**Computed effects of sequence changes in a nanobody aimed at dynein light chain roadblock-type 2**

The most distinctive residue of this site is a lysine near the end of a target strand. Its positive charge and long side chain stand beside a glutamate from a neighboring helix, and greasy residues lie close by. The target is dynein light chain roadblock-type 2 from Caligus, a member of a family of dynein motor subunits. The binder is a nanobody. Nothing here is measured at the bench: the structures are computed, and each effect is called from a prediction model's own judgment of the interface.

Target sequence: MMLVEEMEEKFNRIVSHTRNEDVLGGLIIDEEGSVIKSSLDNKLTETYADFLAELVGSARKLFKNIEDDVTFLRYSTKKFNVMIALDKNFLFIVLTSSYIVASN

Starting nanobody sequence: EVQLVESGGGLVQPGGSLRLSCAASGFDFDFYHMSWVRQAPGKGLEWVSYINAFVGTTNYADSVKGRFTISRDNSKNTLYLQMNSLRAEDTASYYCARIEVFSRLPDVWGQGTLVTVSS

In silico complex, binder last:
């Protein structure tokens, strides 16, 4: 069982890889889509957790037959980046902006 | 239920200080960026300050830089605004606001706490 402090440390390590990007929020979920912690409202959290858990599960299928596994996954859109680190049964998800504005 | 409750407002003389508190409940406070917003009587909303949830970066409106300090205590689910060197123009209702991830705009607000700076 991973302590909250260990989860926060793992999350913060991923955040450190985003130095050129603005961190908007994050999620910590298990591989089944159960939510541990979220920066999203309840409705969005349920949708995103289910979707991202399924997405990660599909990605892992590619390497299952060679006894390999996905450790990190990144999606970029025009506006956002989604970074997913996999550690045991947990997904550590960081959301960043694709555009950093130095203003107000 | 998601809730923000501000406190600490009151009447203070120019040059005085106040500390505002905002108690958060019903959500993972430590995963949300937070802001203070104020509304002077008869005026529109004015953004005051912002604090990042993860890296601790803070930003301030020019009108309050050097006088106000935003901080948070995640163990108490509480946001703070330390207001020093208060001026008459700081008179306003002060609102604690939770920042929505995608829009970067407030999605949940408190009821506000009134600060009056007057002789």

Residues are numbered sequentially along each chain, so nanobody positions may differ from antibody numbering schemes. The lysine is the target's K37 and the glutamate its E8. In the starting model, the binder's first loop (CDR1) lies along K37, S38 and S39, with binder F31 among the target's F11, G26, L27 and I28. Binder F54, in the second loop (CDR2), meets F11, V15, V23 and G25. Binder F102, in the third loop (CDR3), sits against L40, L44, Y48 and F80, while binder R104 forms a salt bridge with the target's D22.

The first variant carries D28W, in CDR1. D28 lies against the target's K37, and its side chain hydrogen-bonds to the backbone of S38. The predicted effect of D28W on binding is strongly negative, so the starting design remains the current lead. The model no longer places the binder with confidence, which leaves no dependable contacts for W28. The change trades a small acid for a large aromatic, but the cause of the decline stays open.

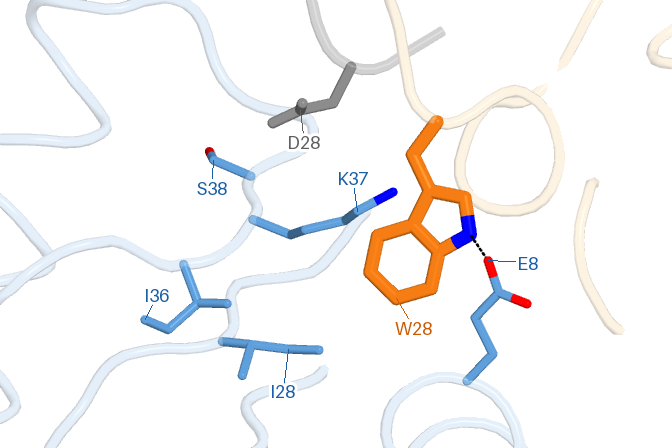
Close-up of D28W with the old side chain in gray, the new one in orange and target residues, including E8, K37 and S38, in blue. The close-ups each come from a single predicted structure, whose polar contacts are dashed; the description keeps to bonds found in a majority of the models.

The next variant changes CDR3 with F102W. F102 rests against the target's L40, L44, Y48 and F80, a largely hydrophobic patch shared by a helix, a strand and a loop. F102W in the binder is predicted to weaken binding to the target by a wide margin, and the current lead stands. Again the model settles on no reliable placement. Tryptophan is also aromatic but larger, so a likely reason is that the patch has little room for the extra bulk.

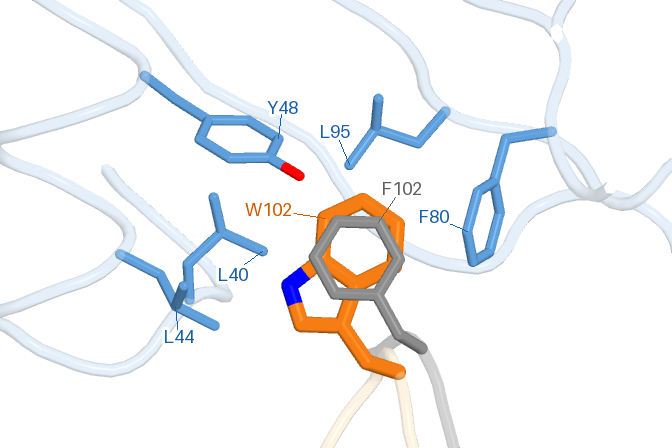
Close-up of F102W beside the target's L40, L44, Y48, F80 and L95.

Y32N alters the middle of CDR1. The side chain of Y32 hydrogen-bonds to the backbone of the target's S39 and L40, and its ring lies against S39. Swapping in Y32N is expected to leave the nanobody a stronger binder of the target, and the change is carried forward into a new current lead. N32 keeps the hydrogen bond to the S39 backbone but gives up the one to L40 and the packing. The gain therefore does not come from added contacts at this position; a smaller polar side chain may simply suit this spot better than a bulky ring.

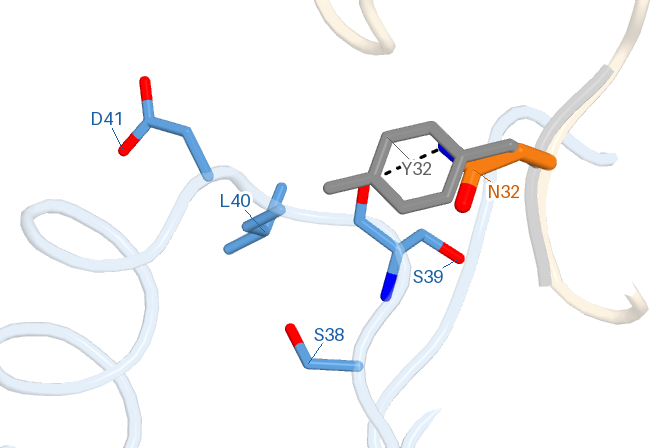
Close-up of Y32N near the target's S38, S39, L40 and D41.

Two changes are then made to the binder together: D28W/H33N. In the current lead, D28 still lies on K37 and hydrogen-bonds to the S38 backbone, while the side chain of H33 hydrogen-bonds to the backbone of the target's V23. The predicted outcome for binding is an improvement, and both changes join the current lead. W28 now packs against K37 and S38, N33 keeps the hydrogen bond to V23, and the unchanged binder residue N52 adds another to the same backbone. The broad face of tryptophan can cover the carbon chain of a lysine, which may help, but the pair shares the credit. Because D28W alone fares badly in the starting design, its value appears to depend on its surroundings.

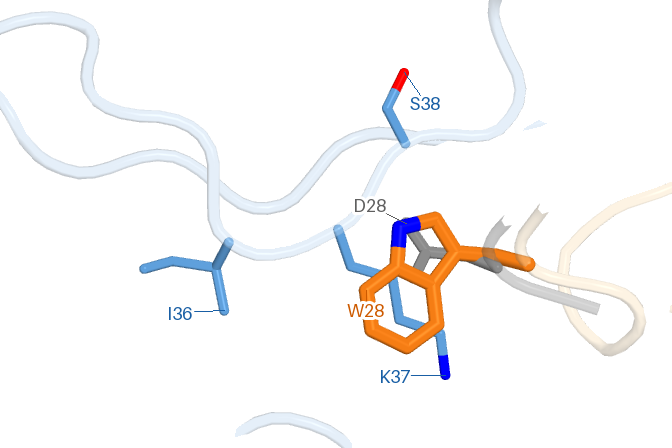
Close-up of D28W in the D28W/H33N variant, with the target's I36, K37 and S38.

W28D/F54N returns position 28 to aspartate and alters CDR2. W28 covers K37 and S38; F54 packs against the target's F11, V23 and G25. W28D/F54N is called much worse by the prediction, and neither change is kept. No trustworthy arrangement of the interface emerges. Asparagine offers F11 and V23 far less hydrophobic surface than phenylalanine does, a plausible contributor, although the loss cannot be divided between the two positions.

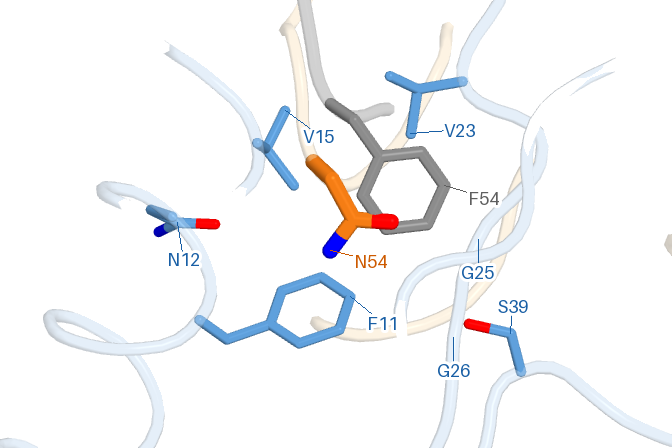
Close-up of F54N in the W28D/F54N variant, with target residues including F11, V15, V23 and G25.

N32Y restores the original tyrosine within the current lead, where the side chain of N32 hydrogen-bonds to the S39 backbone. With N32Y in place, predicted binding falls steeply, and N32 stays. Y32 regains its hydrogen bond to the L40 backbone and its packing on S39 while keeping the bond to S39. More listed contacts thus accompany a much poorer prediction, so the contacts do not explain the result. It does agree with the earlier gain from Y32N, and the bulk of the ring remains a possible reason.

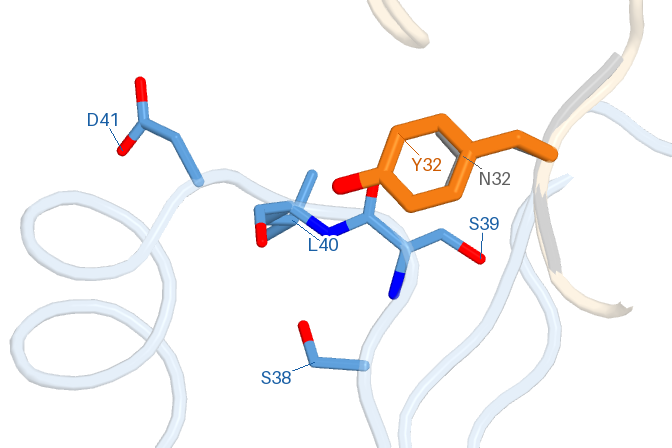
Close-up of N32Y near the target's S38, S39, L40 and D41.

F31Y/N32H changes two neighbors in CDR1. F31 packs against the target's F11, G26, I28, K37, S38 and S39, and its backbone hydrogen-bonds to S39; N32 holds the S39 backbone through its side chain. The predicted effect of F31Y/N32H on binding is negative, and the current lead is unchanged. Y31 gains a hydrogen bond to E8 but loses contact with I28, while H32 keeps its hydrogen bond and also packs on S39. Placing a polar hydroxyl in a largely greasy pocket may cost more than the bond to E8 returns, though the share of each change is unknown.

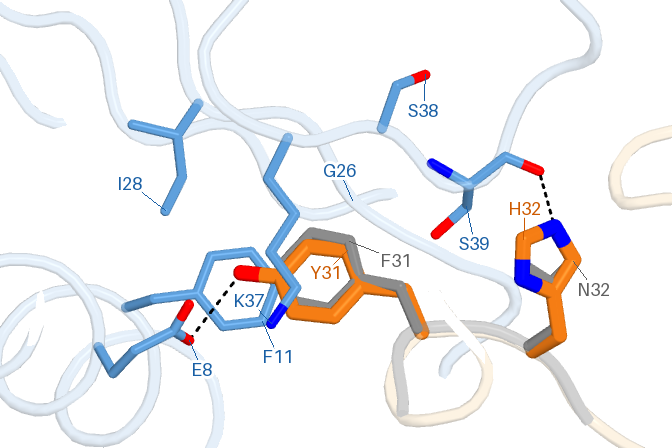
Close-up of F31Y/N32H around the target's E8, F11, K37, S38 and S39.

F54Q/F102Y touches two separate hydrophobic contacts: F54 on F11, V23 and G25, and F102 on L40, L44, Y48 and F80. F54Q/F102Y in the binder is predicted to weaken binding to the target severely, and the variant is dropped. The binder has no confident position in the resulting model. Both changes add polarity where the target is mostly hydrophobic, a reasonable suspicion for the loss, but this variant cannot apportion it.

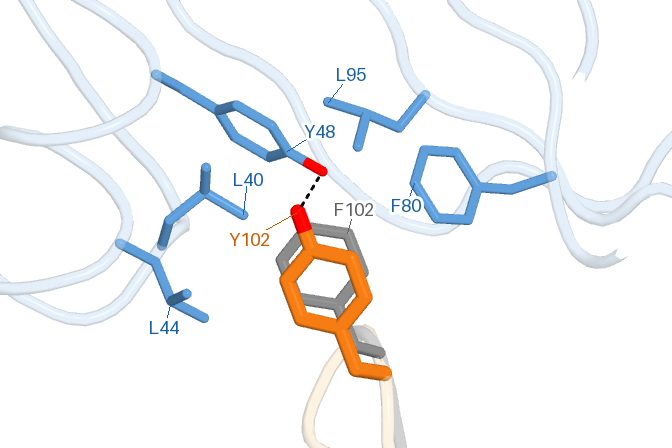
Close-up of F102Y in the F54Q/F102Y variant, with the target's L40, L44, Y48, F80 and L95.

F31Y/F102Y adds a hydroxyl to each of two phenylalanines. F31 fills the space around F11, G26 and I28 and runs along K37 to S39, and F102 covers L40, L44, Y48 and F80. Swapping in F31Y/F102Y is expected to leave the nanobody a much weaker binder of the target, so the current lead is retained. Once more the interface is not confidently modeled. Two added polar groups at greasy contacts may be poorly tolerated together, but their effects are not separated here.

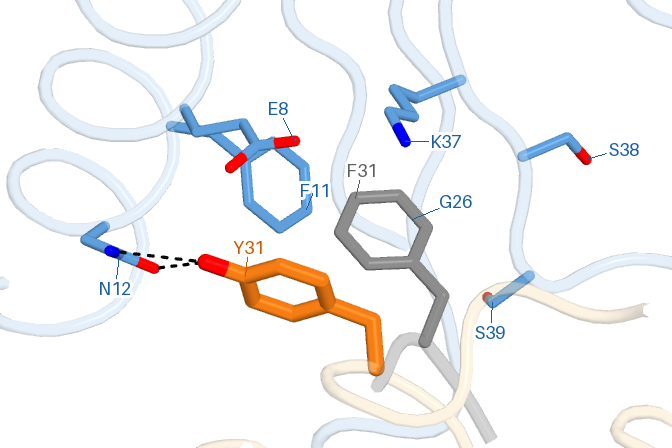
Close-up of F31Y in the F31Y/F102Y variant, with target residues including E8, F11, K37 and S39.

A single change, F102Y, tests the CDR3 position alone. F102 packs against the target's L40, L44, Y48 and F80. The predicted outcome for binding is a decline, plain rather than large, and F102 is kept. Y102 touches the same four residues, so the contacts do not account for the drop. The likely difference is the hydroxyl, a polar group in mainly hydrophobic surroundings. Since this change alone costs less than either pair containing it, the partner changes, or their combination with it, probably add to those larger losses.

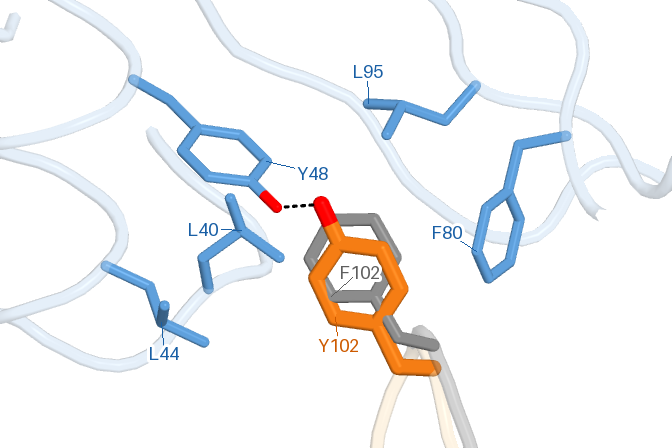
Close-up of F102Y against the target's L40, L44, Y48, F80 and L95.

N33R puts a long, positively charged side chain in CDR1, where the side chain of N33 hydrogen-bonds to the V23 backbone. N33R is called worse by the prediction, and the current lead stands. R33 forms a salt bridge with the target's D22, but the hydrogen bond to V23 is gone. Elsewhere, W28 moves onto F11, G26 and I28, F31 loses I28 and K37, and the salt bridge between binder D30 and K37 disappears. The larger side chain probably disturbs its neighbors, and one new charge pair does not make up for it.

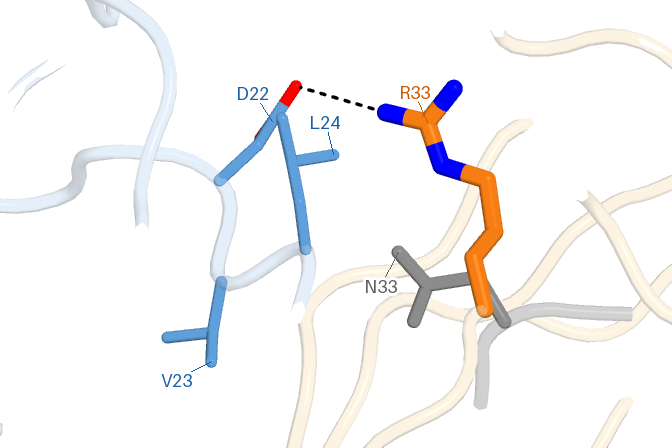
Close-up of N33R near the target's D22, V23 and L24.

D30T/V55L pairs a CDR1 change with one in CDR2. D30 forms a salt bridge with K37 while sitting near the like-charged E8; V55 makes only marginal contact with V15 and V23. With D30T/V55L in place, predicted binding falls sharply, and neither change is adopted. T30 packs on E8 and L55 on V23, but the salt bridge is lost. W28 gains F11 and I28, F31 loses I28, K37 and S38, and binder E100 comes near the target's D41, which is also negative. Losing the charge opposite K37 is a likely part of the cost; the role of V55L remains unresolved.

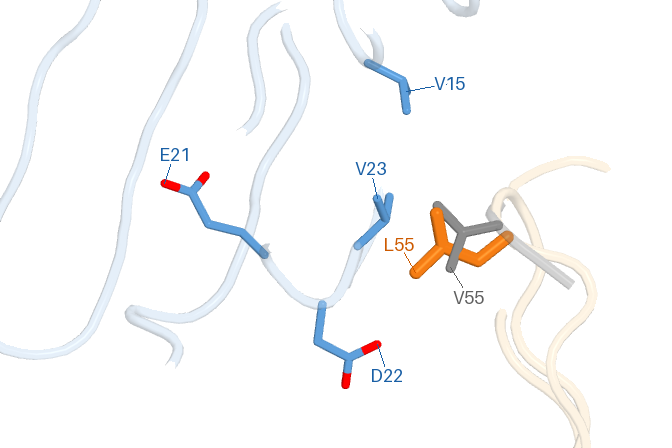
Close-up of V55L in the D30T/V55L variant, with the target's V15, E21, D22 and V23.

N33Y places an aromatic ring where N33 hydrogen-bonds to the V23 backbone. The predicted effect of N33Y on binding is strongly negative, and N33 remains. Y33 keeps that hydrogen bond, yet the whole binder shifts. W28 gains F11, G26 and I28, F31 gives up I28 and K37, and the salt bridge between D30 and K37 is broken. As the original bond survives, the size of the ring is the more likely problem.

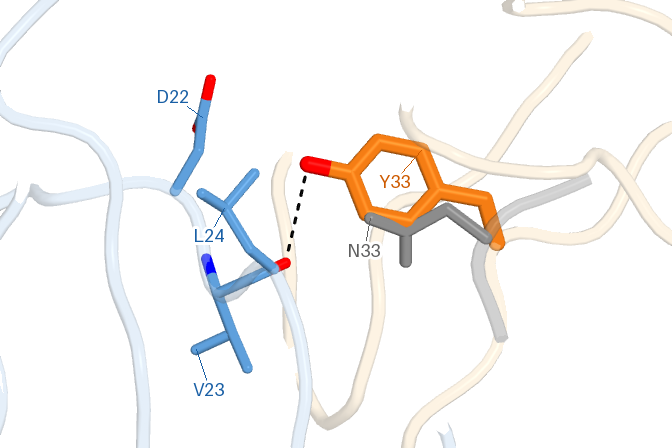
Close-up of N33Y near the target's D22, V23 and L24.

D30S examines position 30 by itself. D30 pairs its negative charge with K37 but lies close to E8, another negative group. D30S in the binder is predicted to weaken binding to the target, and the aspartate is retained. S30 replaces the salt bridge with a hydrogen bond to K37 and removes the unfavorable proximity of like charges. That the prediction still declines suggests that attraction to the lysine matters more than relief from the glutamate.

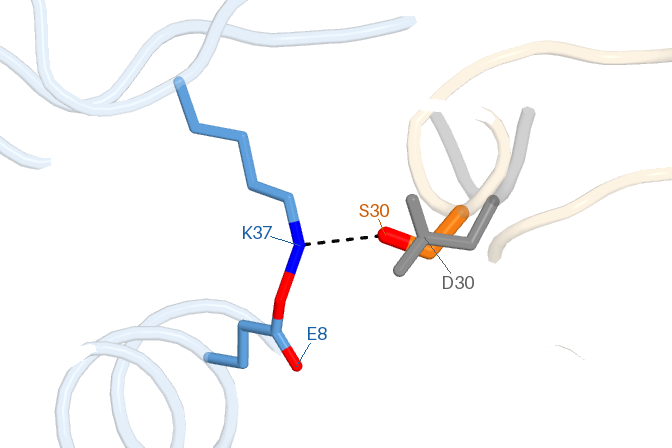
Close-up of D30S beside the target's E8 and K37.

F31D replaces a central aromatic of CDR1 with an acid. F31 packs against F11, G26, I28, K37, S38 and S39 and hydrogen-bonds to S39 through its backbone. Swapping in F31D is expected to leave the nanobody a far weaker binder of the target, and F31 is kept. The model gives no dependable placement to read. Aspartate is small and charged, so it cannot replace the hydrophobic surface that phenylalanine offers F11 and I28, which probably explains much of the loss.

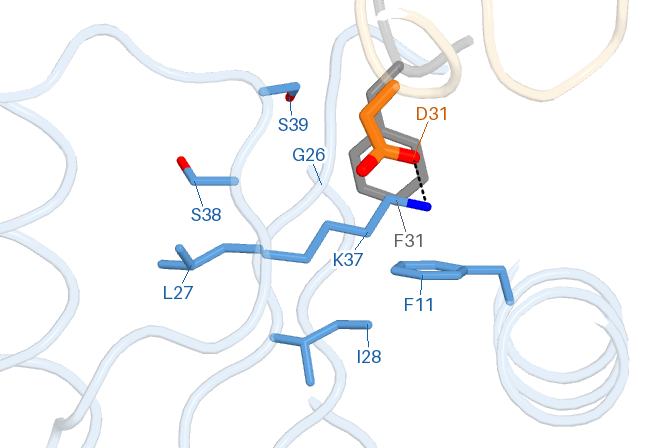
Close-up of F31D among target residues including F11, G26, I28, K37 and S39.

W28R exchanges the tryptophan over K37 and S38 for a positively charged side chain. The predicted outcome for binding is a decline, and W28 stays in the current lead. R28 still packs on K37 but loses S38. Farther away, binder R98 forms a salt bridge with the target's D41, binder D107 lies near that same acid, and F102 trades L44 for L95. Bringing arginine against lysine sets two positive charges together, a likely drawback that the distant salt bridge does not offset.

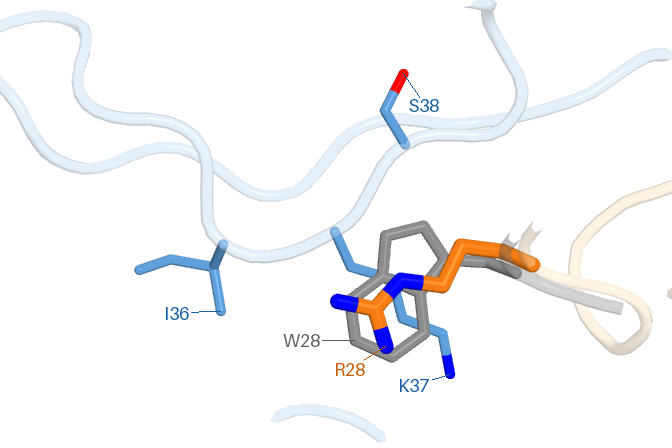
Close-up of W28R beside the target's I36, K37 and S38.

F54R/F102G alters both outer hydrophobic contacts. F54 packs against F11, V23 and G25; F102 covers L40, L44, Y48 and F80. F54R/F102G is called much worse by the prediction, and the variant is set aside. The model cannot place the binder confidently. Arginine brings charge to one greasy contact, and glycine has no side chain with which to fill the other. Both are plausible causes, but they are not separated.

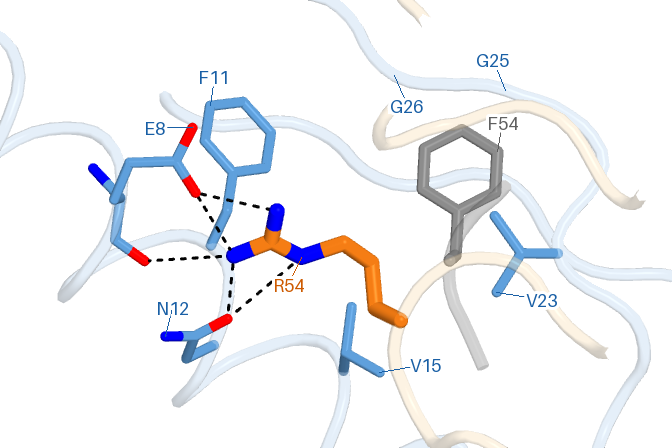
Close-up of F54R in the F54R/F102G variant, with target residues including E8, F11, V23 and G25.

F31L/F102M keeps both positions hydrophobic but removes their aromatic rings. F31 packs against F11, G26, I28, K37, S38 and S39, with a backbone hydrogen bond to S39, while F102 covers L40, L44, Y48 and F80. With F31L/F102M in place, predicted binding falls heavily, and both phenylalanines remain. L31 loses G26, I28 and the backbone hydrogen bond, and M102 touches only F80. N32 also loses its bond to S39, and E100 comes near D41, although F54 gains G26 and V55 gains V15. The flexible replacements probably cover the target less well than the flat rings, with the blame shared between them.

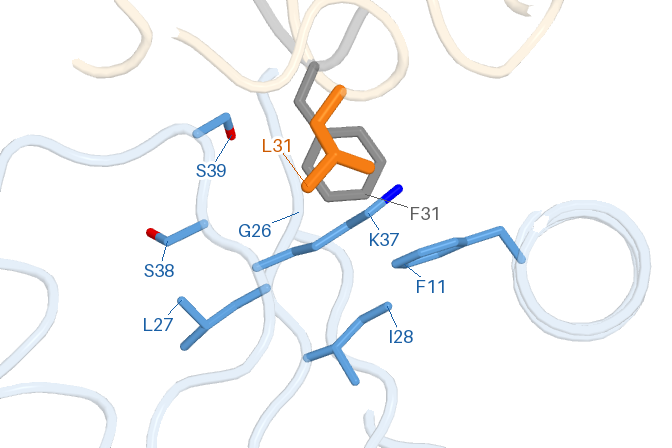
Close-up of F31L in the F31L/F102M variant, with target residues including F11, G26, I28, K37 and S39.

The best design overall is therefore the lead carrying D28W, Y32N and H33N, with a large predicted improvement over the starting nanobody and a confidently modeled interface.

Final nanobody sequence: EVQLVESGGGLVQPGGSLRLSCAASGFWFDFNNMSWVRQAPGKGLEWVSYINAFVGTTNYADSVKGRFTISRDNSKNTLYLQMNSLRAEDTASYYCARIEVFSRLPDVWGQGTLVTVSS

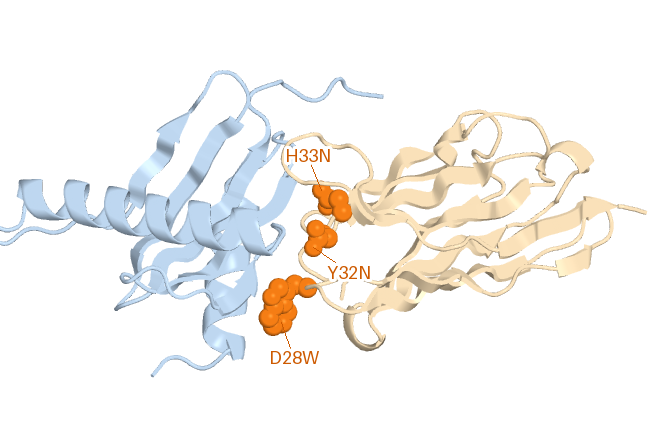
The whole final complex, with the target in pale blue, the binder in pale orange and the side chains that differ from the start as orange spheres.

Taken together, the predictions favor a binder that sets aromatic side chains into the target's hydrophobic patches and keeps small polar or acidic ones between them. F102 is best left as phenylalanine against L40, L44, Y48 and F80: even one added hydroxyl is predicted to cost binding. F31 serves the area around F11, G26 and I28, where an acid alone is strongly disfavored; tyrosine and leucine also do poorly, but only in combined variants. F54 appears to need a hydrophobic side chain toward F11 and V23, a more tentative lesson because it is never changed alone.

Around K37, the predictions favor an acid at position 30 to pair with the lysine. Tryptophan at position 28 works in the final setting, where arginine is worse, but it fails in the starting one, so it is not a change to transplant blindly. At positions 32 and 33, asparagine is favored to reach the target backbone at S39 and V23. Tyrosine is strongly disfavored at both in the improved lead, and arginine at 33 is also worse. What to avoid is extra bulk at these two positions, polar or charged groups in the greasy patches, and positive charge against K37. A longer list of contacts is not a safe guide by itself, since some variants gain contacts and are still predicted to bind less well.